# Minibinder design against an Acidobacteriota nucleotidyltransferase family protein

The target is a nucleotidyltransferase family protein from an Acidobacteriota bacterium, possibly a single domain of it. The site spans strands, loops and helices, and mixes hydrophobic and charged side chains.

Target sequence: MSLKSKQTFAVLNQMVADGVIENYAVAGAIGAMFYVEPFSTKDLDVLVTTPEDRIIIESPGWGYLKALGYTKIENEGIVVEGWPVQFLPATTALEREAYATAQVLNVEDVPVRVARPEHLVAIMLQVGRQKDIARITMFLSQDAVEISALEDVISRHGLSEKWSAYKGKTF

Starting 70-residue minibinder: NEEEEELQELRNQLTLDLSWARHAVLREIREKVPEEIQDEALEAVEEFFERLMEEMHEAIEELKEEARRQ

Predicted structure:
């Protein structure tokens, strides 16, 4: 698929191998595209860990990627093999869980850590923008998320009220 | 020229750091601000960071324009 470039993910895997980041989980619209078809996006959102007790104001990876020749910034991301990669802190309990439980899916011969559907949907519900709500509906209409798994994540992360509101407006 | 290139590097660095910081602050709001006023707080902070980014880009581009005229 043209929106899933193995070369970009290979660079992310090299960053992990070189200790630039501890690990990652692909999230956001590109993460969703592993499970649902199709919509467009320009950015590759990548969750990385942060300390739980403070805000870190410096983004990771710029020096490393610049040294590899990736010197272009687009849409607040570093362009890596054609995709603006945006590193995002996994600071909430929900995002830390999405990061920790990410599953490995292959793009051709390249393994990619991708947040699970239930976490992607729960994060979309938490954020709650109109485009996030539309994306939730795509997951549901395409049977791309196990409802029992989703509701378990929702209940554990305090999202039951938002979930009920979503269901009331959709039904 | 060299001054333009230095200003572009500054723009690049600040763009990445502001984007990262915005995300971290929005996460703190989602976790700590009461849900009743959370949407209003999120919108205000999103708008603040958007304006800050725009003003920073505009200021640097004006400086780059001045450097080009030298």
């Amino acid at each position: 698929m043209s929106l899933k470039s193995k070369q970009t993910f290979a660079v992310l895997n090299q960053m992990v191998a070189d200790g630039v980041i501890e690990n990652y989980a692909v999230a956001g619209a590109i993460g969703a595209m592993f499970y649902v078809e199709p919509f467009s996006t320009k950015d590759l959102d990548v969750l990385v860990t942060t300390p739980e007790d403070r805000i870190i104001i410096e983004s990771p990876g710029w020096g490393y990627l610049k040294a590899l020749g990736y010197t272009k910034i687009e849409n607040e991301g570093i362009v890596v093999e054609g995709w603006p990669v945006q590193f995002l802190p996994a600071t909430t309990a929900l995002e830390r869980e999405a990061y920790a439980t990410a599953q490995v899916l292959n793009v051709e011969d390249v393994p990619v850590r991708v947040a699970r559907p239930e976490h992607l949907v729960a994060i979309m519900l938490q954020v709650g923008r109109q485009k996030d709500i539309a994306r939730i509906t795509m997951f549901l209409s395409q049977d791309a998320v196990e409802i029992s798994a989703l509701e378990d994540v929702i209940s554990r992360h305090g999202l039951s009220e938002k979930w009920s509101a979503y269901k009331g407006k959709t039904f | 020229n060299e001054e333009e290139e230095e200003l572009q590097e500054l723009r690049n660095q600040l763009t990445l750091d502001l984007s990262w910081a915005r995300h971290a602050v929005l996460r703190e709001i989602r976790e700590k601000v009461p849900e009743e006023i959370q949407d209003e707080a999120l919108e205000a902070v999103e708008e603040f960071f958007e304006r800050l980014m725009e003003e920073m880009h505009e200021a640097i581009e004006e400086l780059k324009e001045e450097a080009r005229r030298q």

All structures and effects here are computed, not measured, and may not reflect real binding. Each design makes replacements in the binder's parent sequence, the best so far, and is compared with it.

## Design 1

With asparagine in place of Glu9, glycine in place of Leu16 and arginine in place of Glu35, predicted affinity is greatly reduced. No reliable pose emerges. In the parent, Glu9 hydrogen-bonds to target Trp62 and pairs with target Lys66, while Leu16 rests against target Trp62, Ile73, Gly77 and Ile78. Losing the charge and the hydrophobic side chain probably outweighs any relief from removing Glu35's negative charge near target Glu161.

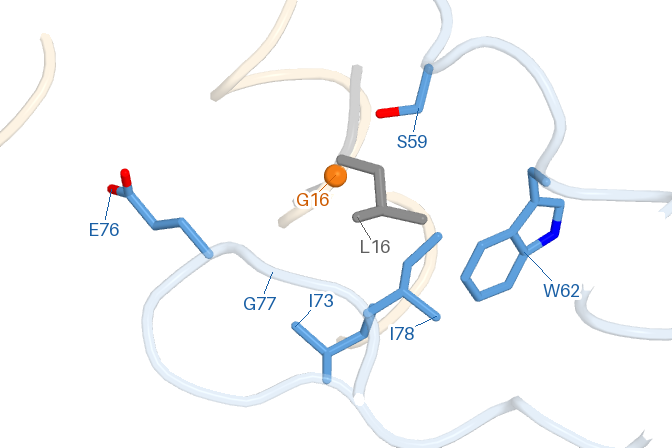
Glycine in place of Leu16 near target Trp62, Ile73 and Ile78, with the old side chain gray, the new residue orange and target residues blue. Throughout, dashed lines are the polar contacts of just the one model drawn; some don't hold up in repeat predictions, and the text doesn't count them.

## Design 2

As a result of glutamate in place of Asp17, some predicted affinity is lost. Asp17 hydrogen-bonds to the backbone of target Ser59, whereas glutamate makes no lasting contact. The charge is the same, so the extra methylene probably spoils the geometry.

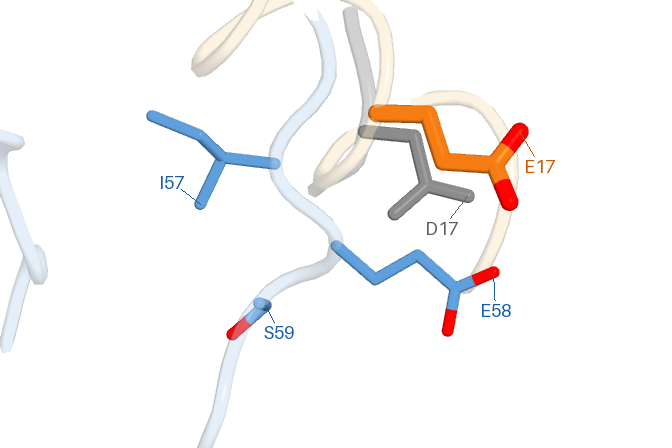
Glutamate in place of Asp17, with target Ile57, Glu58 and Ser59.

## Design 3

The expected effect of methionine in place of Leu16 and asparagine in place of Asp17 is much weaker engagement than the parent's. The binder cannot be placed with confidence. Both replacements look conservative, but methionine lacks leucine's branched shape and asparagine is a weaker hydrogen-bond acceptor than aspartate. Either could be responsible.

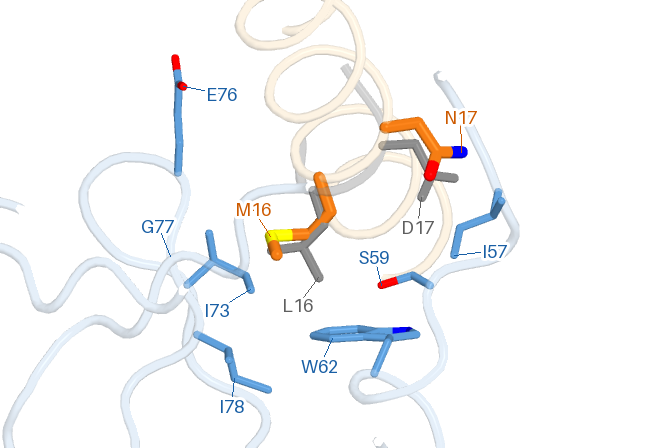
Methionine in place of Leu16 and asparagine in place of Asp17, near target Ser59, Trp62 and Ile73.

## Design 4

For tyrosine in place of Ser19, lysine in place of Trp20 and methionine in place of Arg30, the prediction is a steep decline from the parent. No dependable pose remains. Ser19 and Arg30 originally touch target Glu76 and Val127, respectively. Trp20 does much more, nestling among target Val48, Pro60, Phe87, Leu88 and Pro89 and hydrogen-bonding to the backbone of target Ile56. A charged, flexible lysine in this largely hydrophobic pocket is the likeliest cause.

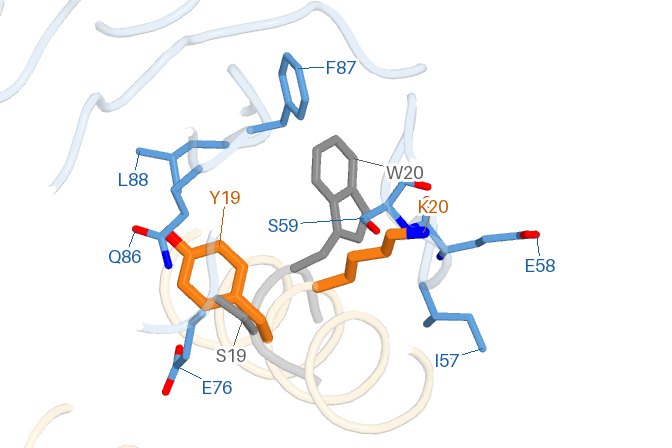
Lysine in place of Trp20 and tyrosine in place of Ser19, overlaid on the parent's pose near target Glu76, Phe87 and Leu88.

## Design 5

Tyrosine in place of Glu31 is probably indistinguishable from the parent in predicted affinity. Glutamate only grazes target Thr91, Thr92 and Ala93. The ring settles against Thr92, but this peripheral contact apparently adds little, and the parent stays.

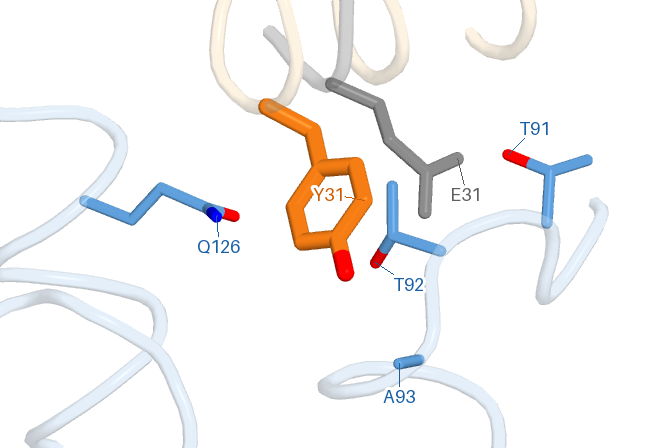
Tyrosine in place of Glu31, beside target Thr91, Thr92 and Ala93.

## Design 6

The bottom line on lysine in place of Leu16 and alanine in place of Glu31 is far poorer predicted binding. No convincing complex forms. Glu31 makes little contact and tolerates tyrosine, so suspicion falls on lysine, which brings a charge to the hydrophobic patch around target Ile73 and Ile78.

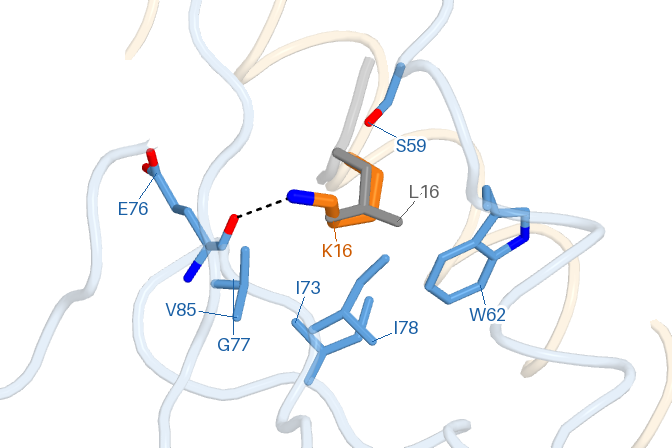
Lysine in place of Leu16, near target Trp62, Ile73 and Ile78.

## Design 7

With lysine in place of Ser19, valine in place of Ala24 and valine in place of Glu35, predicted affinity is greatly improved. Lys19 gives up serine's hydrogen bond but lies along target Glu76 and reaches target Leu88. Val24 contacts target Pro89, which alanine only brushes. Val35 has no stable partner, but removes the like charge near target Glu161.

Elsewhere, binder His23 gains hydrogen bonds to target Glu95 and the Pro89 backbone, and binder Glu28 meets target Thr91, while binder Arg22 loses its salt bridge to target Glu76. Better packing and charge matching may both contribute. All three replacements enter the parent sequence.

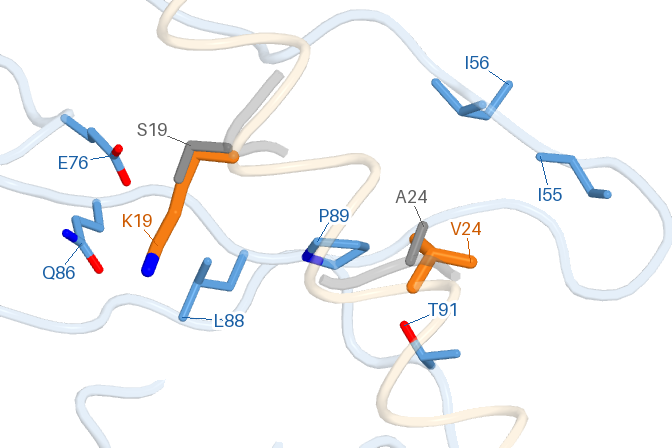
Lysine in place of Ser19 and valine in place of Ala24, with target Glu76, Leu88 and Pro89.

## Design 8

As a result of aspartate in place of Glu9, predicted affinity is gained. The shorter acid keeps the hydrogen bond to target Trp62 and the salt bridge to target Lys66, though it no longer packs against them. Binder Gln13 now rests on Trp62. A less flexible side chain may hold the same bonds at lower cost, but the contacts do not settle this. Asp9 is carried forward.

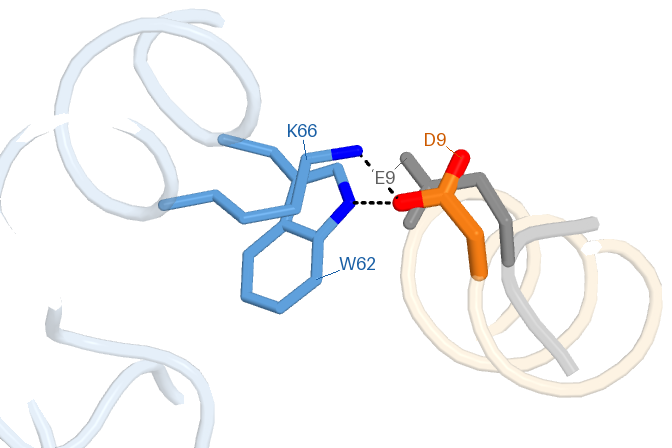
Aspartate in place of Glu9, with target Trp62 and Lys66.

## Design 9

The expected effect of tryptophan in place of Asn12 and glutamine in place of Arg30 is engagement comparable to the parent's. Trp12 touches target Trp62 and Ile73, as asparagine does. Gln30 stays against target Val127 but loses arginine's hydrogen bond to its backbone, while binder Asp17 gains one to target Ser59. Small effects may cancel, and neither replacement is kept.

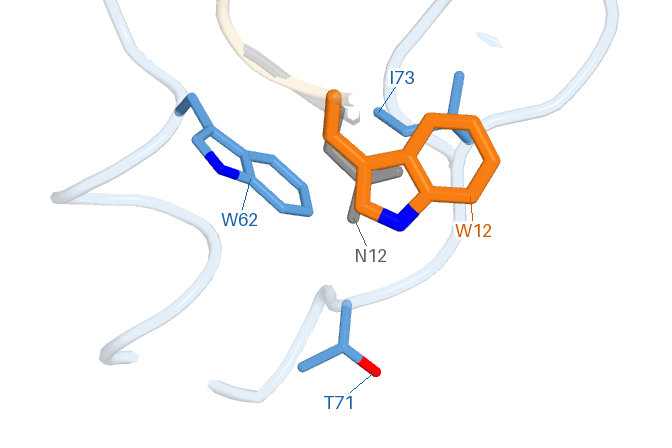
Tryptophan in place of Asn12, near target Trp62, Thr71 and Ile73.

## Design 10

For phenylalanine in place of Asn12 and aspartate in place of Glu28, the prediction is a decline from the parent. Phe12 retains target Trp62 and Ile73, but Asp28 falls short of target Thr91. Binder Val24 picks up Thr91, yet binder Arg27 stops packing against it and Thr92, and binder Lys19 leaves target Leu88. Since the larger tryptophan is accommodated at position 12, the shortened acid is the more plausible cause.

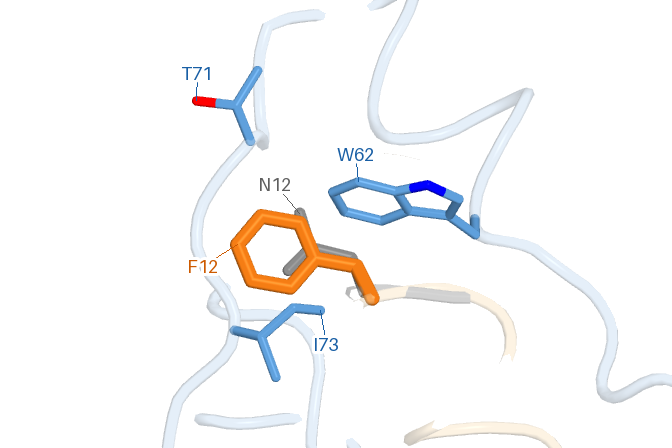
Phenylalanine in place of Asn12, near target Trp62, Thr71 and Ile73.

## Design 11

Leucine in place of Asn12, tyrosine in place of Asp17 and lysine in place of Arg30 together give a design predicted to bind far more loosely than the parent. Its pose is uncertain. Asp17 normally lies against target Glu58 and bonds to the Ser59 backbone. Even glutamate is unfavorable there, so a bulky ring is the leading suspect, though the other replacements may contribute.

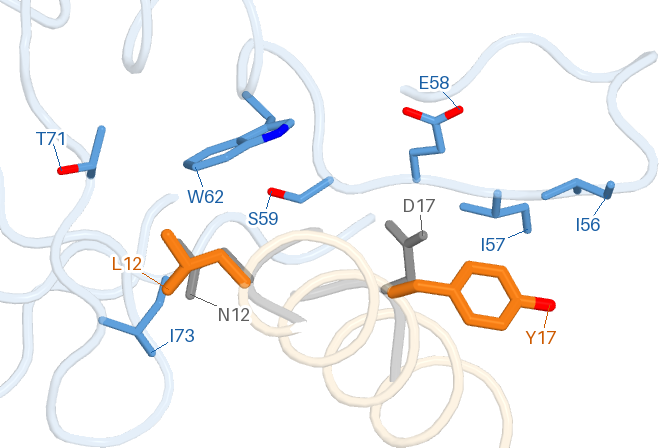
Leucine in place of Asn12 and tyrosine in place of Asp17, near target Glu58, Ser59 and Trp62.

## Design 12

The bottom line on valine in place of Asn12 and phenylalanine in place of Leu16 is much poorer predicted binding. Val12 loses target Ile73, and Phe16 loses target Trp62 while keeping Ile73, Gly77 and Ile78. Binder Thr15, Lys19 and Arg27 also shed packing contacts. New hydrogen bonds to target Ser59 and a restored salt bridge from binder Arg22 to target Glu76 do not compensate. The helix may sit less snugly over this patch.

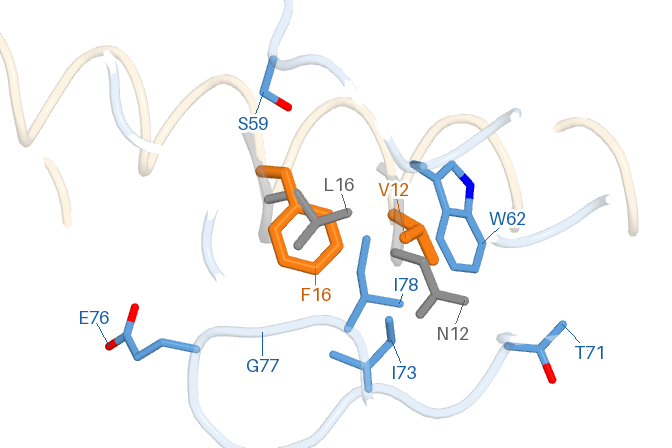
Phenylalanine in place of Leu16 and valine in place of Asn12, with target Trp62, Ile73 and Ile78.

## Design 13

With asparagine in place of Arg27 and leucine in place of Arg30, predicted affinity is improved. Asn27 trades a salt bridge with target Glu95 for hydrogen bonds to Glu95 and Thr91. Leu30 gives up the backbone bond to target Val127 but packs against both Val127 and Gln126.

Binder Val35 and Gln38 now reach target Lys162, although binder Glu28 leaves target Thr91 and binder Arg22 approaches the like charge of target Arg129. Shorter side chains may let this end of the helix sit closer. Both replacements join the parent sequence.

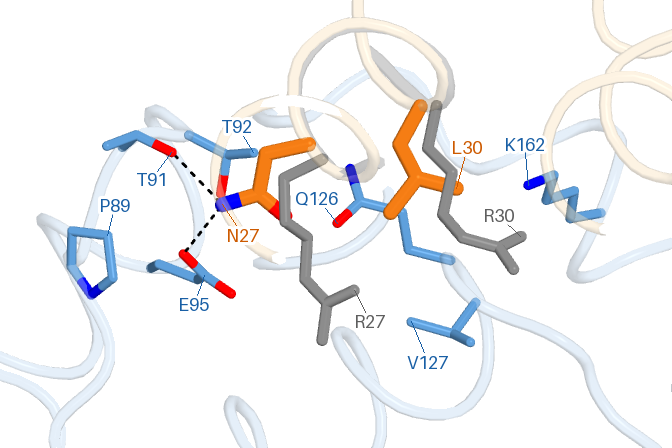
Asparagine in place of Arg27 and leucine in place of Arg30, with target Thr91, Glu95, Gln126 and Val127.

## Design 14

As a result of histidine in place of Gln13 and glutamate in place of Lys19, some predicted affinity is lost. His13 stays on target Trp62 but moves its hydrogen bond from the target's Ser59 backbone to Glu58. In this parent, Lys19 forms a salt bridge with target Glu76 and touches target Gln86 and Leu88. Glu19 loses these interactions and sets acid against acid, which probably outweighs new contacts by binder Asp9 and Asn12. Binder Met53 also leaves Glu76.

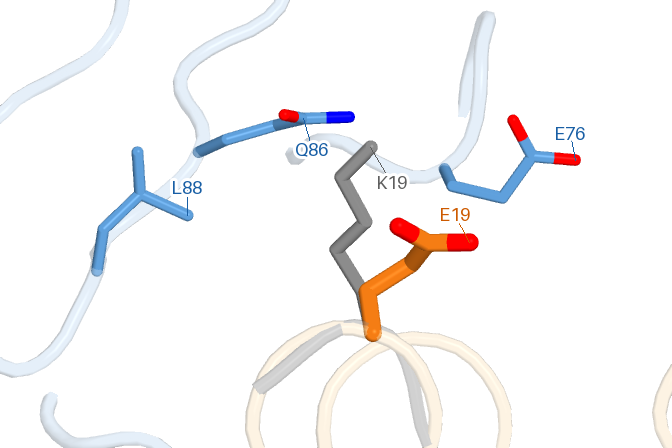
Glutamate in place of Lys19, near target Glu76, Gln86 and Leu88.

## Design 15

The expected effect of tyrosine in place of Leu30 is engagement comparable to the parent's. The ring covers the same target residues, Gln126 and Val127, and binder Arg22 no longer sits close to target Arg129. The position seems to have room for extra bulk without rewarding it, so leucine stays.

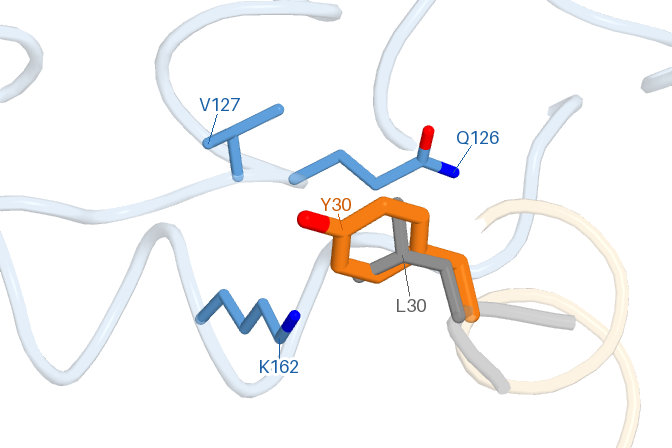
Tyrosine in place of Leu30, with target Gln126, Val127 and Lys162.

## Design 16

For tryptophan in place of Asp9, tyrosine in place of Asn12 and methionine in place of Glu31, the prediction is a sharp decline from the parent. No trustworthy pose is found. Tryptophan cannot form Asp9's salt bridge with target Lys66, and two new rings may crowd target Trp62. Methionine also cannot reproduce the hydrogen bond Glu31 now makes to the backbone of target Ala93. Their shares cannot be separated.

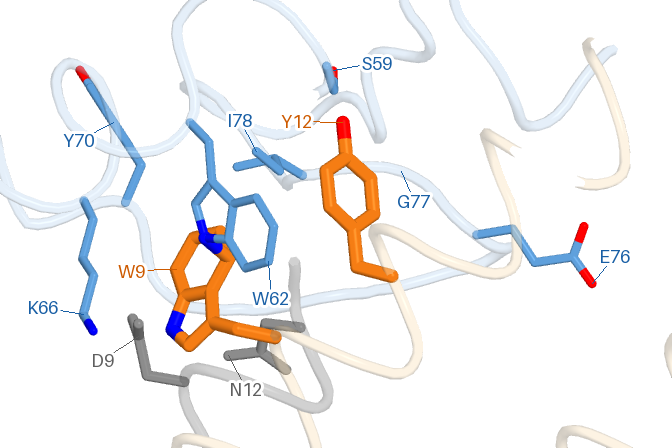
Tyrosine in place of Asn12 and tryptophan in place of Asp9, near target Trp62 and Lys66.

## What the target favors

Design 13 is the best overall, predicted to bind far better than the start through a confidently modelled interface. It carries Asp9, Lys19, Val24, Asn27, Leu30 and Val35.

Final sequence: NEEEEELQDLRNQLTLDLKWARHVVLNEILEKVPVEIQDEALEAVEEFFERLMEEMHEAIEELKEEARRQ

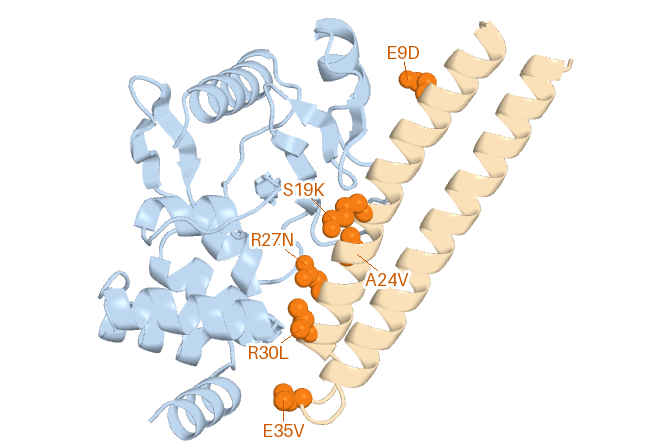
The final complex, with the target pale blue, the binder pale orange and side chains that differ from the start as orange spheres.

The predictions favor a binder helix anchored by Trp20 in the pocket by target Phe87 and Pro89, and by Leu16 against target Trp62, Ile73 and Ile78. Every design altering either fares much worse, although each includes other replacements.

Around this core, they favor aspartate over glutamate at binder positions 9 and 17, facing target Lys66 and the Ser59 backbone. Lysine at 19 suits target Glu76, while His23 and Asn27 supply hydrogen bonds to target Glu95. Leucine or tyrosine serves at 30. Valines at 24 and 35 belong to the largest gain, though neither is tested alone and Val24 is not among the final contacts.

The predictions argue against charge in the hydrophobic core, acids facing target Glu76 or Glu161, and loss of the acid at 9. Added bulk at 12 or 31 brings no expected gain.